# Mutations at the interface of a nanobody and a DUF1508 protein

The target was a DUF1508 domain-containing protein from Bacteroidota, possibly a single domain of a longer chain. Its site comprised several strands and adjoining loops, with both hydrophobic and charged side chains.

Target sequence: MGLFIITKRTNGDYQFNLKAANGQIILTSEGYSTKNSCHRGIQSVIENSQIDSQFDRKTSTNGFYYFILKARNGEIIGVSQMYASEAGRENGIYSVKINAIQSQIADKS

Starting binder, a 120-residue nanobody (VHH): EVQLVESGGGLVQPGGSLRLSCAASGFTFSNDLMHWVRQAPGKGLEWIGRIWGGYLINYAPSLKSLVTISRDNSKNTLYLQMNSLRAEDTATYYCVRENLRSSSPEDNHWGQGTTVTVSS

The predicted pose of the binder on its target:
């Protein structure tokens, strides 16, 4: 079971991380000005993570692998950790797909 | 157009600290993935770390305890704090922009670099 953790930053922004069941942060959000927009961002991750074409597979300038998740309008709603292999990145995408739909929200703001 | 200008390099003694800056313009700074990379004389490129937003920061494992990446969105400026500097940290340091909204690698942009020399 996945966990969306919401925190309030010192600048007043709300931000979430998605944790997998093993405790690893698998997707990091941008900052949101309101808690409501942060929750809409979480819902956007839940919806878009079920559509494979919304994941962009990237290779960083250092040769590590990562991915981003986009909303339907093209806005970036999450960025992954870095992976040493393409296989690791694909496991990360799968992890987001399964953890996002069976997730709880921990509001620590 | 995208411009990245590094500054803050210079001569520093072993064990010292230095903060490098990267002034950015021509893009939405907060939406892009920024990197610090260095190249020691006669060596290949070495990745130092990356930052996206203020919330995703990753470091090369060998440098994790020695460096800190931060940014100031109001100044469109990226920072690299380096501590406990050694002679092997002598290098030209570059900031690099990776445009997450583009699938084209040619949209990556490099600054001209700032040189750090660690010498007694």
């Amino acid at each position: 079971m996945g966990l969306f953790i919401i925190t309030k930053r010192t600048n007043g922004d709300y931000q979430f991380n998605l944790k997998a069941a093993n405790g690893q942060i698998i997707l990091t959000s941008e900052g949101y000005s309101t808690k409501n927009s942060c929750h809409r961002g979480i819902q956007s991750v839940i919806e878009n993570s079920q559509i494979d074409s919304q994941f962009d597979r990237k290779t960083s300038t250092n040769g590590f692998y990562y991915f981003i998740l986009k909303a339907r309008n093209g806005e970036i709603i999450g960025v992954s950790q870095m992976y040493a292999s393409e296989a690791g990145r694909e496991n990360g995408i799968y992890s987001v797909k399964i953890n996002a739909i069976q997730s709880q929200i921990a509001d620590k703001s | 157009e995208v411009q990245l200008v590094e500054s803050g390099g210079g001569l520093v003694q072993p064990g010292g600290s230095l903060r490098l800056s990267c002034a950015a313009s021509g893009f939405t700074f907060s939406n892009d993935l920024m990197h610090w990379v260095r190249q020691a004389p006669g060596k290949g490129l070495e990745w130092i770390g990356r930052i996206w937003g203020g919330y995703l920061i990753n470091y090369a494992p060998s440098l994790k305890s020695l460096v800190t990446i931060s940014r100031d969105n109001s100044k469109n400026t990226l920072y690299l704090q380096m501590n406990s500097l050694r002679a092997e940290d002598t290098a030209t340091y570059y900031c690099v922009r990776e445009n997450l909204r583009s699938s084209s690698p040619e949209d990556n942009h490099w600054g001209q670099g700032t040189t750090v020399t660690v010498s007694s």

Residues are numbered sequentially along each chain, not by an antibody scheme. All structures and outcomes were computed predictions of the interface, not measurements. Each variant was made from the best design so far, called the parent sequence, and compared with it. Mutations were carried forward only where stated.

## CDR2 and neighbouring positions

The first mutation, Y55->V, replaced a CDR2 tyrosine that lay against target R9, Q15, E30 and G31 and hydrogen-bonded to D13. The variant was predicted to bind far less avidly than the parent sequence. It could not be placed reliably on the target, possibly because valine was too short to cover this patch.

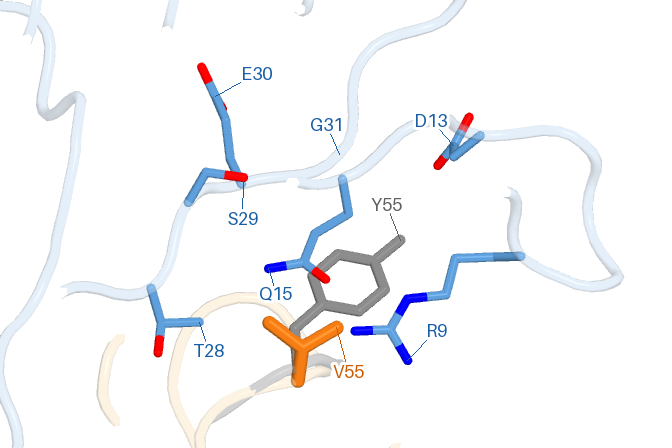
Y55->V overlaid on the parent pose near target R9, D13, Q15 and E30, with the old side chain gray, the new one orange and target residues blue. In every panel, a dashed line is a polar contact in that particular model; the text counts only contacts that most of the models share.

W52->Y + V96->L changed a CDR2 tryptophan resting on target S29, E30, I76 and V79, and a CDR3 valine that grazed target T61. Introducing the pair lowered predicted affinity. No dependable pose emerged, and the two effects could not be separated.

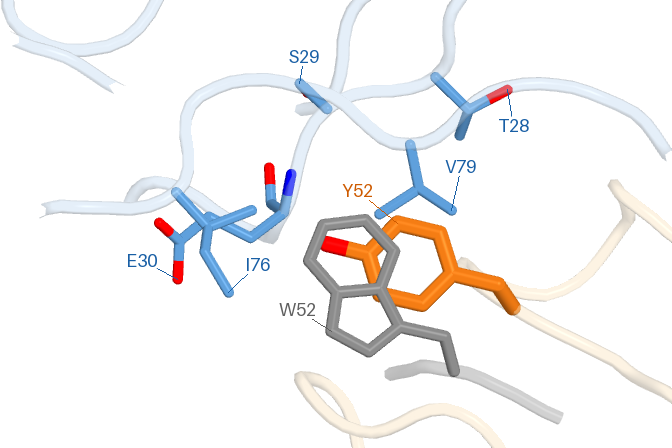
W52->Y beside target S29, E30, I76 and V79.

Y55->F removed the hydroxyl that bonded to target D13 and kept the aromatic ring. Following this mutation, modelled binding was greatly reduced. The binder's placement was uncertain, but the result suggested that a purely nonpolar ring did not suit this polar patch.

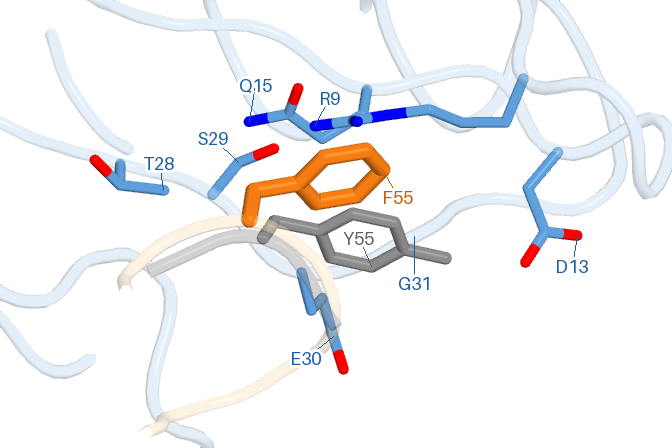
Y55->F overlaid on the parent pose near target R9, D13, Q15 and E30.

L33->M + G54->D altered a CDR1 leucine touching target Y66 and a CDR2 glycine with no stable contact. The pair shifted predicted binding favorably and entered the parent sequence. M33 only brushed target Y66 and V79, while D54 formed a salt bridge with target R9. The charge pairing was a plausible contributor, although neither mutation was tested alone.

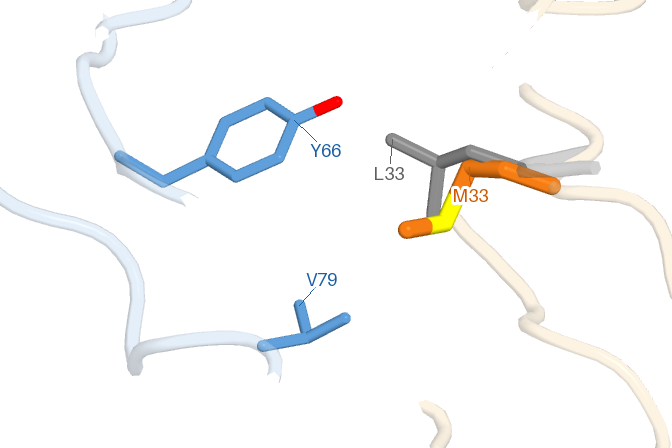
L33->M beside target Y66 and V79.

L56->V shortened a CDR2 side chain seated on target T28 and V79. The variant was expected to bind much less avidly than the parent sequence. It had no reliable pose; valine, which branches closer to the backbone, may have fallen short of these residues.

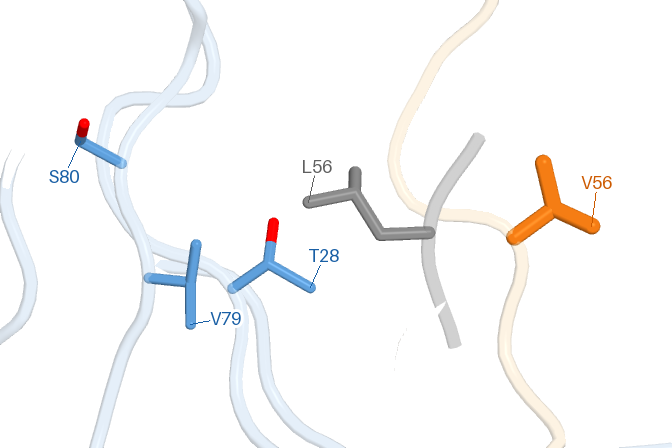
L56->V beside target T28, V79 and S80.

R50->Q + W52->H replaced a CDR2 arginine, which hydrogen-bonded to the backbone of target S80 and lay against M82, and the tryptophan covering target S29, E30, I76 and V79. Introducing both sharply lowered computed affinity. The complex was poorly defined, perhaps because the smaller side chains lacked reach and packing surface.

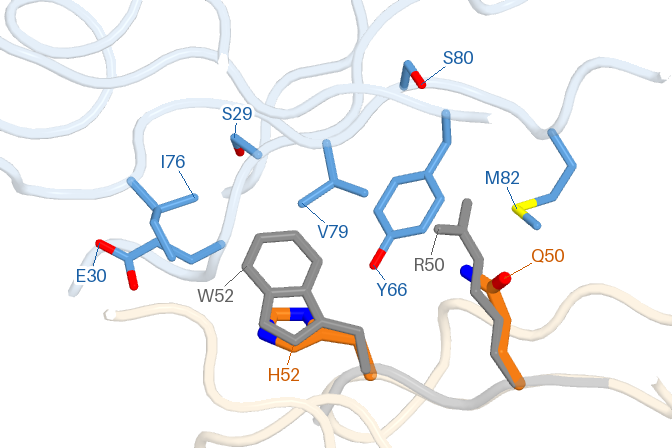
R50->Q + W52->H overlaid on the parent pose near target E30, V79, S80 and M82.

R50->K + D54->E preserved the charges of the residues that engaged target S80 and R9, respectively. Predicted binding was strongly reduced. No trustworthy pose was obtained, and charge alone appeared insufficient at one or both positions.

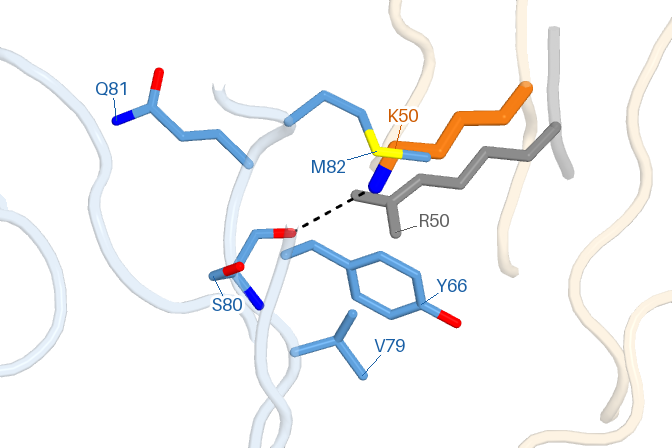
R50->K beside target S80, Q81 and M82.

## Polar and packing contacts of CDR3 and CDR2

E98->F replaced a CDR3 glutamate that formed a salt bridge with target K58 and a hydrogen bond with Y66. In the parent sequence, it shifted modelled binding very unfavorably. F98 lay against target S60 and Y66, but this packing apparently could not make up for the lost polar bonds.

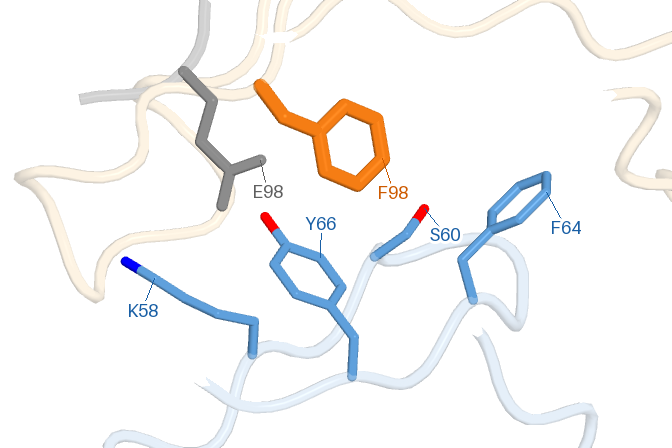
E98->F beside target K58, S60, F64 and Y66.

Y55->W enlarged a residue that, in this parent sequence, covered target E30 and G31 and made a backbone hydrogen bond to Q15. The variant was predicted to bind more avidly and became the parent sequence. W55 kept those contacts and also lay against target R9. Its broad indole, a ring that often pairs well with arginine, probably covered the patch more fully.

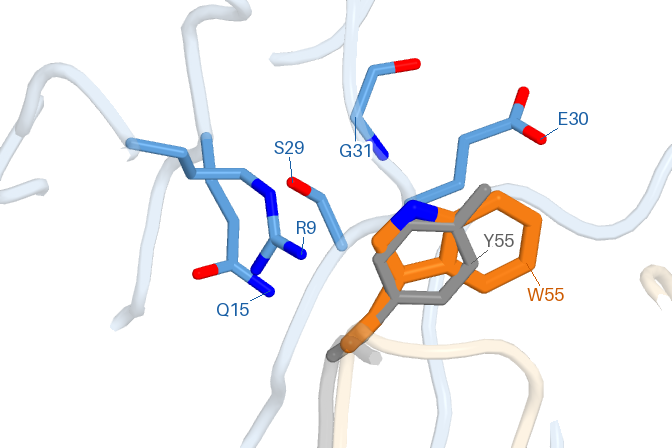
Y55->W beside target R9, Q15, E30 and G31.

L56->Y + R101->S changed the leucine on target T28 and V79 and a CDR3 arginine in marginal contact with target K70. Introducing them greatly lowered predicted affinity. The pose was unresolved; tyrosine may have crowded the leucine's site, but a cost from R101->S could not be excluded.

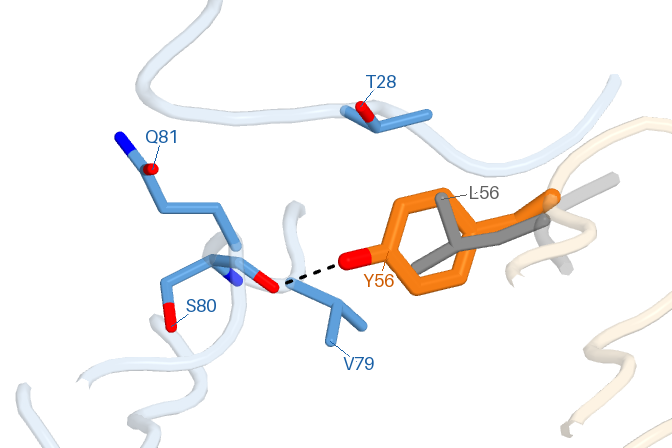
L56->Y beside target T28, V79, S80 and Q81.

W52->R put a charged side chain in place of the ring spanning target S29, E30, I76 and V79. Computed binding was then much reduced. R52 formed a salt bridge with target E30, and binder D54 gained a hydrogen bond to target T10. However, binder D54 and W55 lost their backbone bonds to target R9 and Q15, and framework W47 left target S60. The indole's packing may therefore have helped to seat its neighbours.

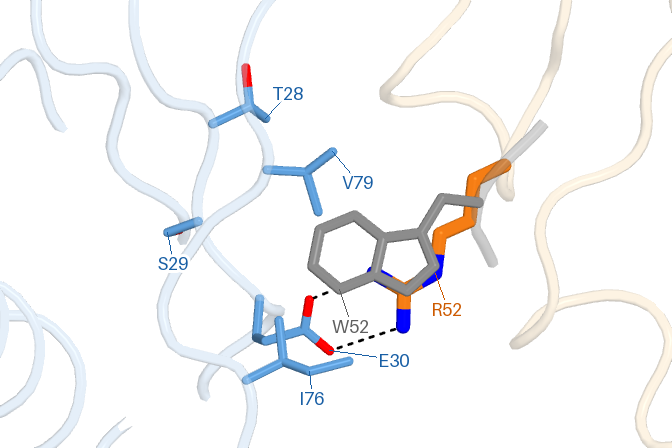
W52->R beside target S29, E30, I76 and V79.

R50->E reversed the charge of the residue contacting target S80 and M82. It caused a large unfavorable shift in predicted binding. No pose was well supported, plausibly because a carboxylate cannot donate a hydrogen bond to a backbone carbonyl.

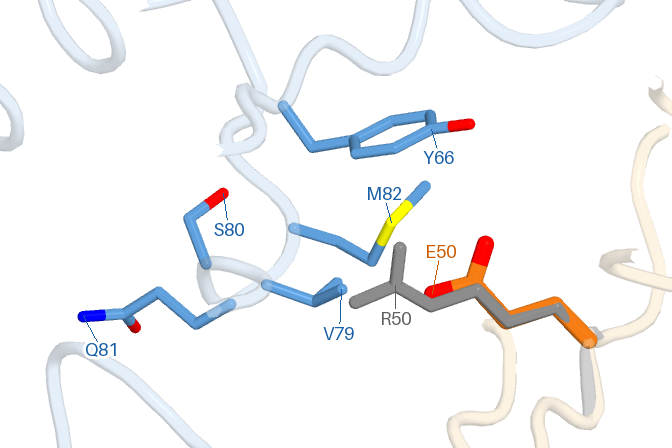
R50->E overlaid on the parent pose near target S80, Q81 and M82.

R50->W exchanged the same arginine, at target S80 and M82, for a bulky aromatic residue. The variant was expected to bind far less avidly than the parent sequence. Its placement was uncertain; a rigid indole presumably could not reproduce arginine's flexible reach.

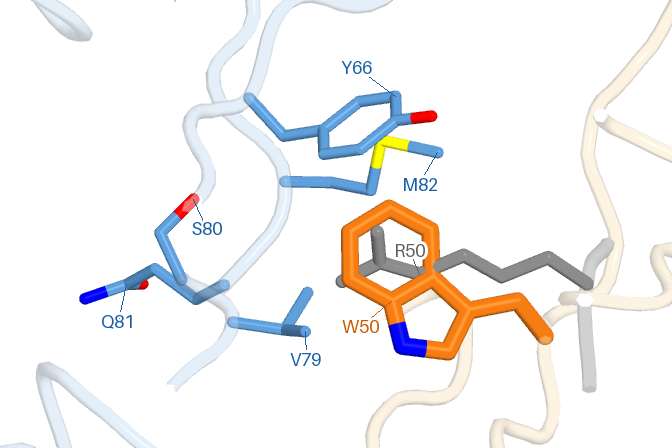
R50->W beside target Y66, S80 and M82.

## CDR1 and the surrounding hydrophobic surface

M33->I introduced a branched side chain in CDR1, where methionine now rested on target V79. The mutation raised predicted affinity and was carried forward. I33 contacted target Y66 and I68. Elsewhere, binder H35 settled against target Y66, W47 gained a backbone hydrogen bond to target N62, and binder N58 bonded to target Q81. The compact isoleucine may have let this face sit closer.

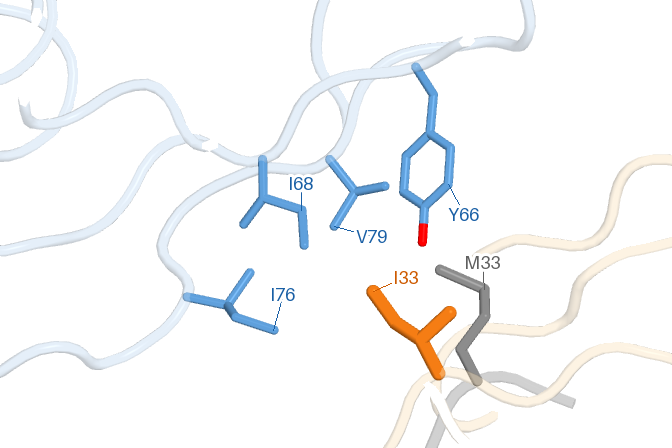
M33->I beside target Y66, I68, I76 and V79.

L56->N replaced the leucine on target T28 and V79 with a polar residue of similar size. Following this change, modelled binding fell steeply. N56 only skimmed both residues, the backbone bonds to target R9 and Q15 disappeared, and binder W55 left target G31. New contacts from binder R50 to target Y66 and from W55 to the target S29 backbone did not compensate. An amide probably matched this nonpolar spot poorly.

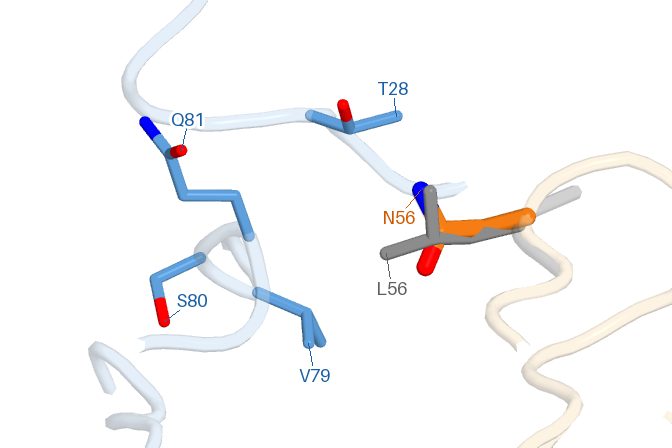
L56->N beside target T28 and V79.

L100->K + P105->S altered CDR3, where the leucine touched target I76 and bonded through its backbone to K70, and the proline grazed target T59. The pair shifted computed binding unfavorably. Those contacts persisted, while binder H35 gained a hydrogen bond to target Y66 and binder N58 lost its bond to target Q81. These changes did not clearly explain the result.

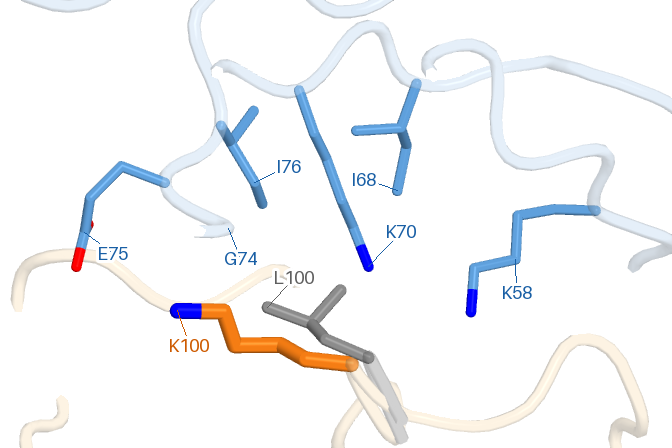
L100->K beside target K58, I68, K70 and I76.

R50->Y + W52->L replaced the arginine at target S80 and M82 and the tryptophan over target S29, E30, I76 and V79. The variant was predicted to bind much less avidly than the parent sequence. No reliable complex emerged, and either mutation could have been responsible.

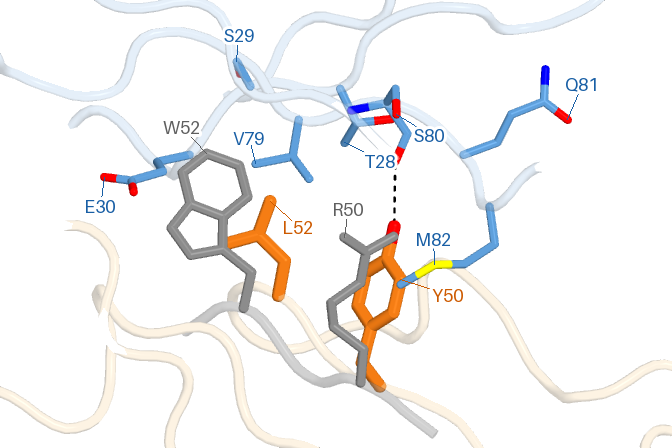
R50->Y + W52->L beside target S29, E30, V79, S80 and M82.

W52->Y, now made alone, narrowed the ring over target S29, E30, I76 and V79. Introducing it lowered expected affinity. Y52 kept those partners and hydrogen-bonded to the E30 backbone. Binder I33 reached target I76, and binder H35 and R50 added contacts with target Y66, but the bond from N58 to target Q81 was lost. Tryptophan's larger surface seemed to matter more than the added contacts.

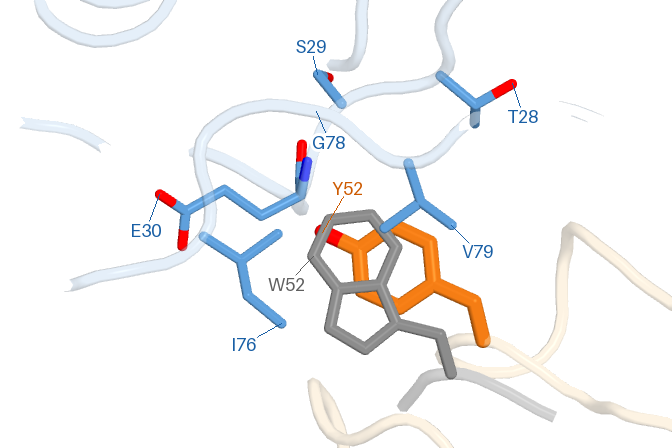
W52->Y beside target S29, E30, I76, G78 and V79.

I33->F + D54->E enlarged the isoleucine on target Y66 and I68 and lengthened the aspartate paired with target R9. Following these mutations, predicted binding was greatly reduced. F33 touched target Y66 and V79, while E54 kept the backbone bond to R9 but not the salt bridge. Binder H35 lost its packing against target Y66, and binder W47 and N99 lost backbone bonds to target N62 and K58. Extra bulk at either position may have displaced the binder.

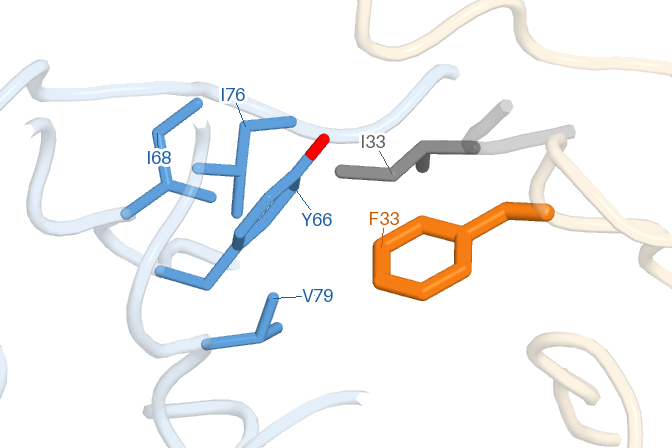
I33->F beside target Y66, I68, I76 and V79.

## The whole interface

The best design carried L33->I + G54->D + Y55->W. Its interface was modelled with confidence, and it was predicted to bind far better than the starting nanobody.

Final sequence: EVQLVESGGGLVQPGGSLRLSCAASGFTFSNDIMHWVRQAPGKGLEWIGRIWGDWLINYAPSLKSLVTISRDNSKNTLYLQMNSLRAEDTATYYCVRENLRSSSPEDNHWGQGTTVTVSS

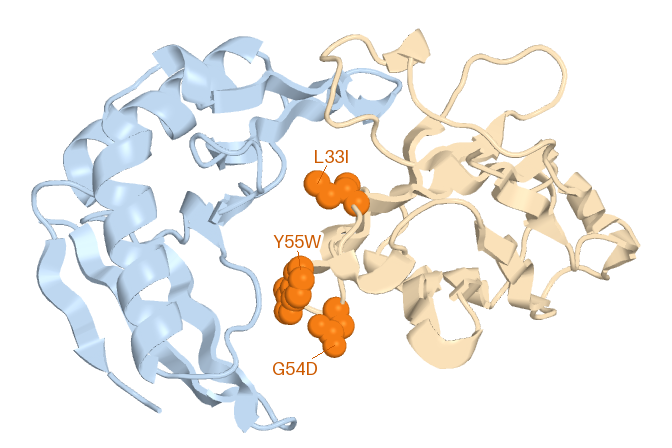
The final complex, with the target pale blue, the binder pale orange and the side chains that differ from the start as orange spheres.

In CDR2, the predictions favored arginine at 50 for the target S80 backbone, tryptophan at 52 over target I76 and V79, and leucine at 56 against target T28 and V79. Target R9 was best met by aspartate at 54 alongside tryptophan at 55. They also favored a compact, branched hydrophobic residue at 33 for target Y66 and I68, and glutamate at 98 for target K58 and Y66. Framework W47, against target F64 and M82, and the CDR3 backbone supplied further contacts, although W47 was never varied.

The predictions disfavored replacing binder R50, W52 or L56, even with similar residues, as well as valine or phenylalanine at 55 and phenylalanine at 98. Glutamate at 54 fared poorly too, but was tested only alongside other mutations. Overall, they favored preserving close packing and existing polar bonds over trading either for a new contact.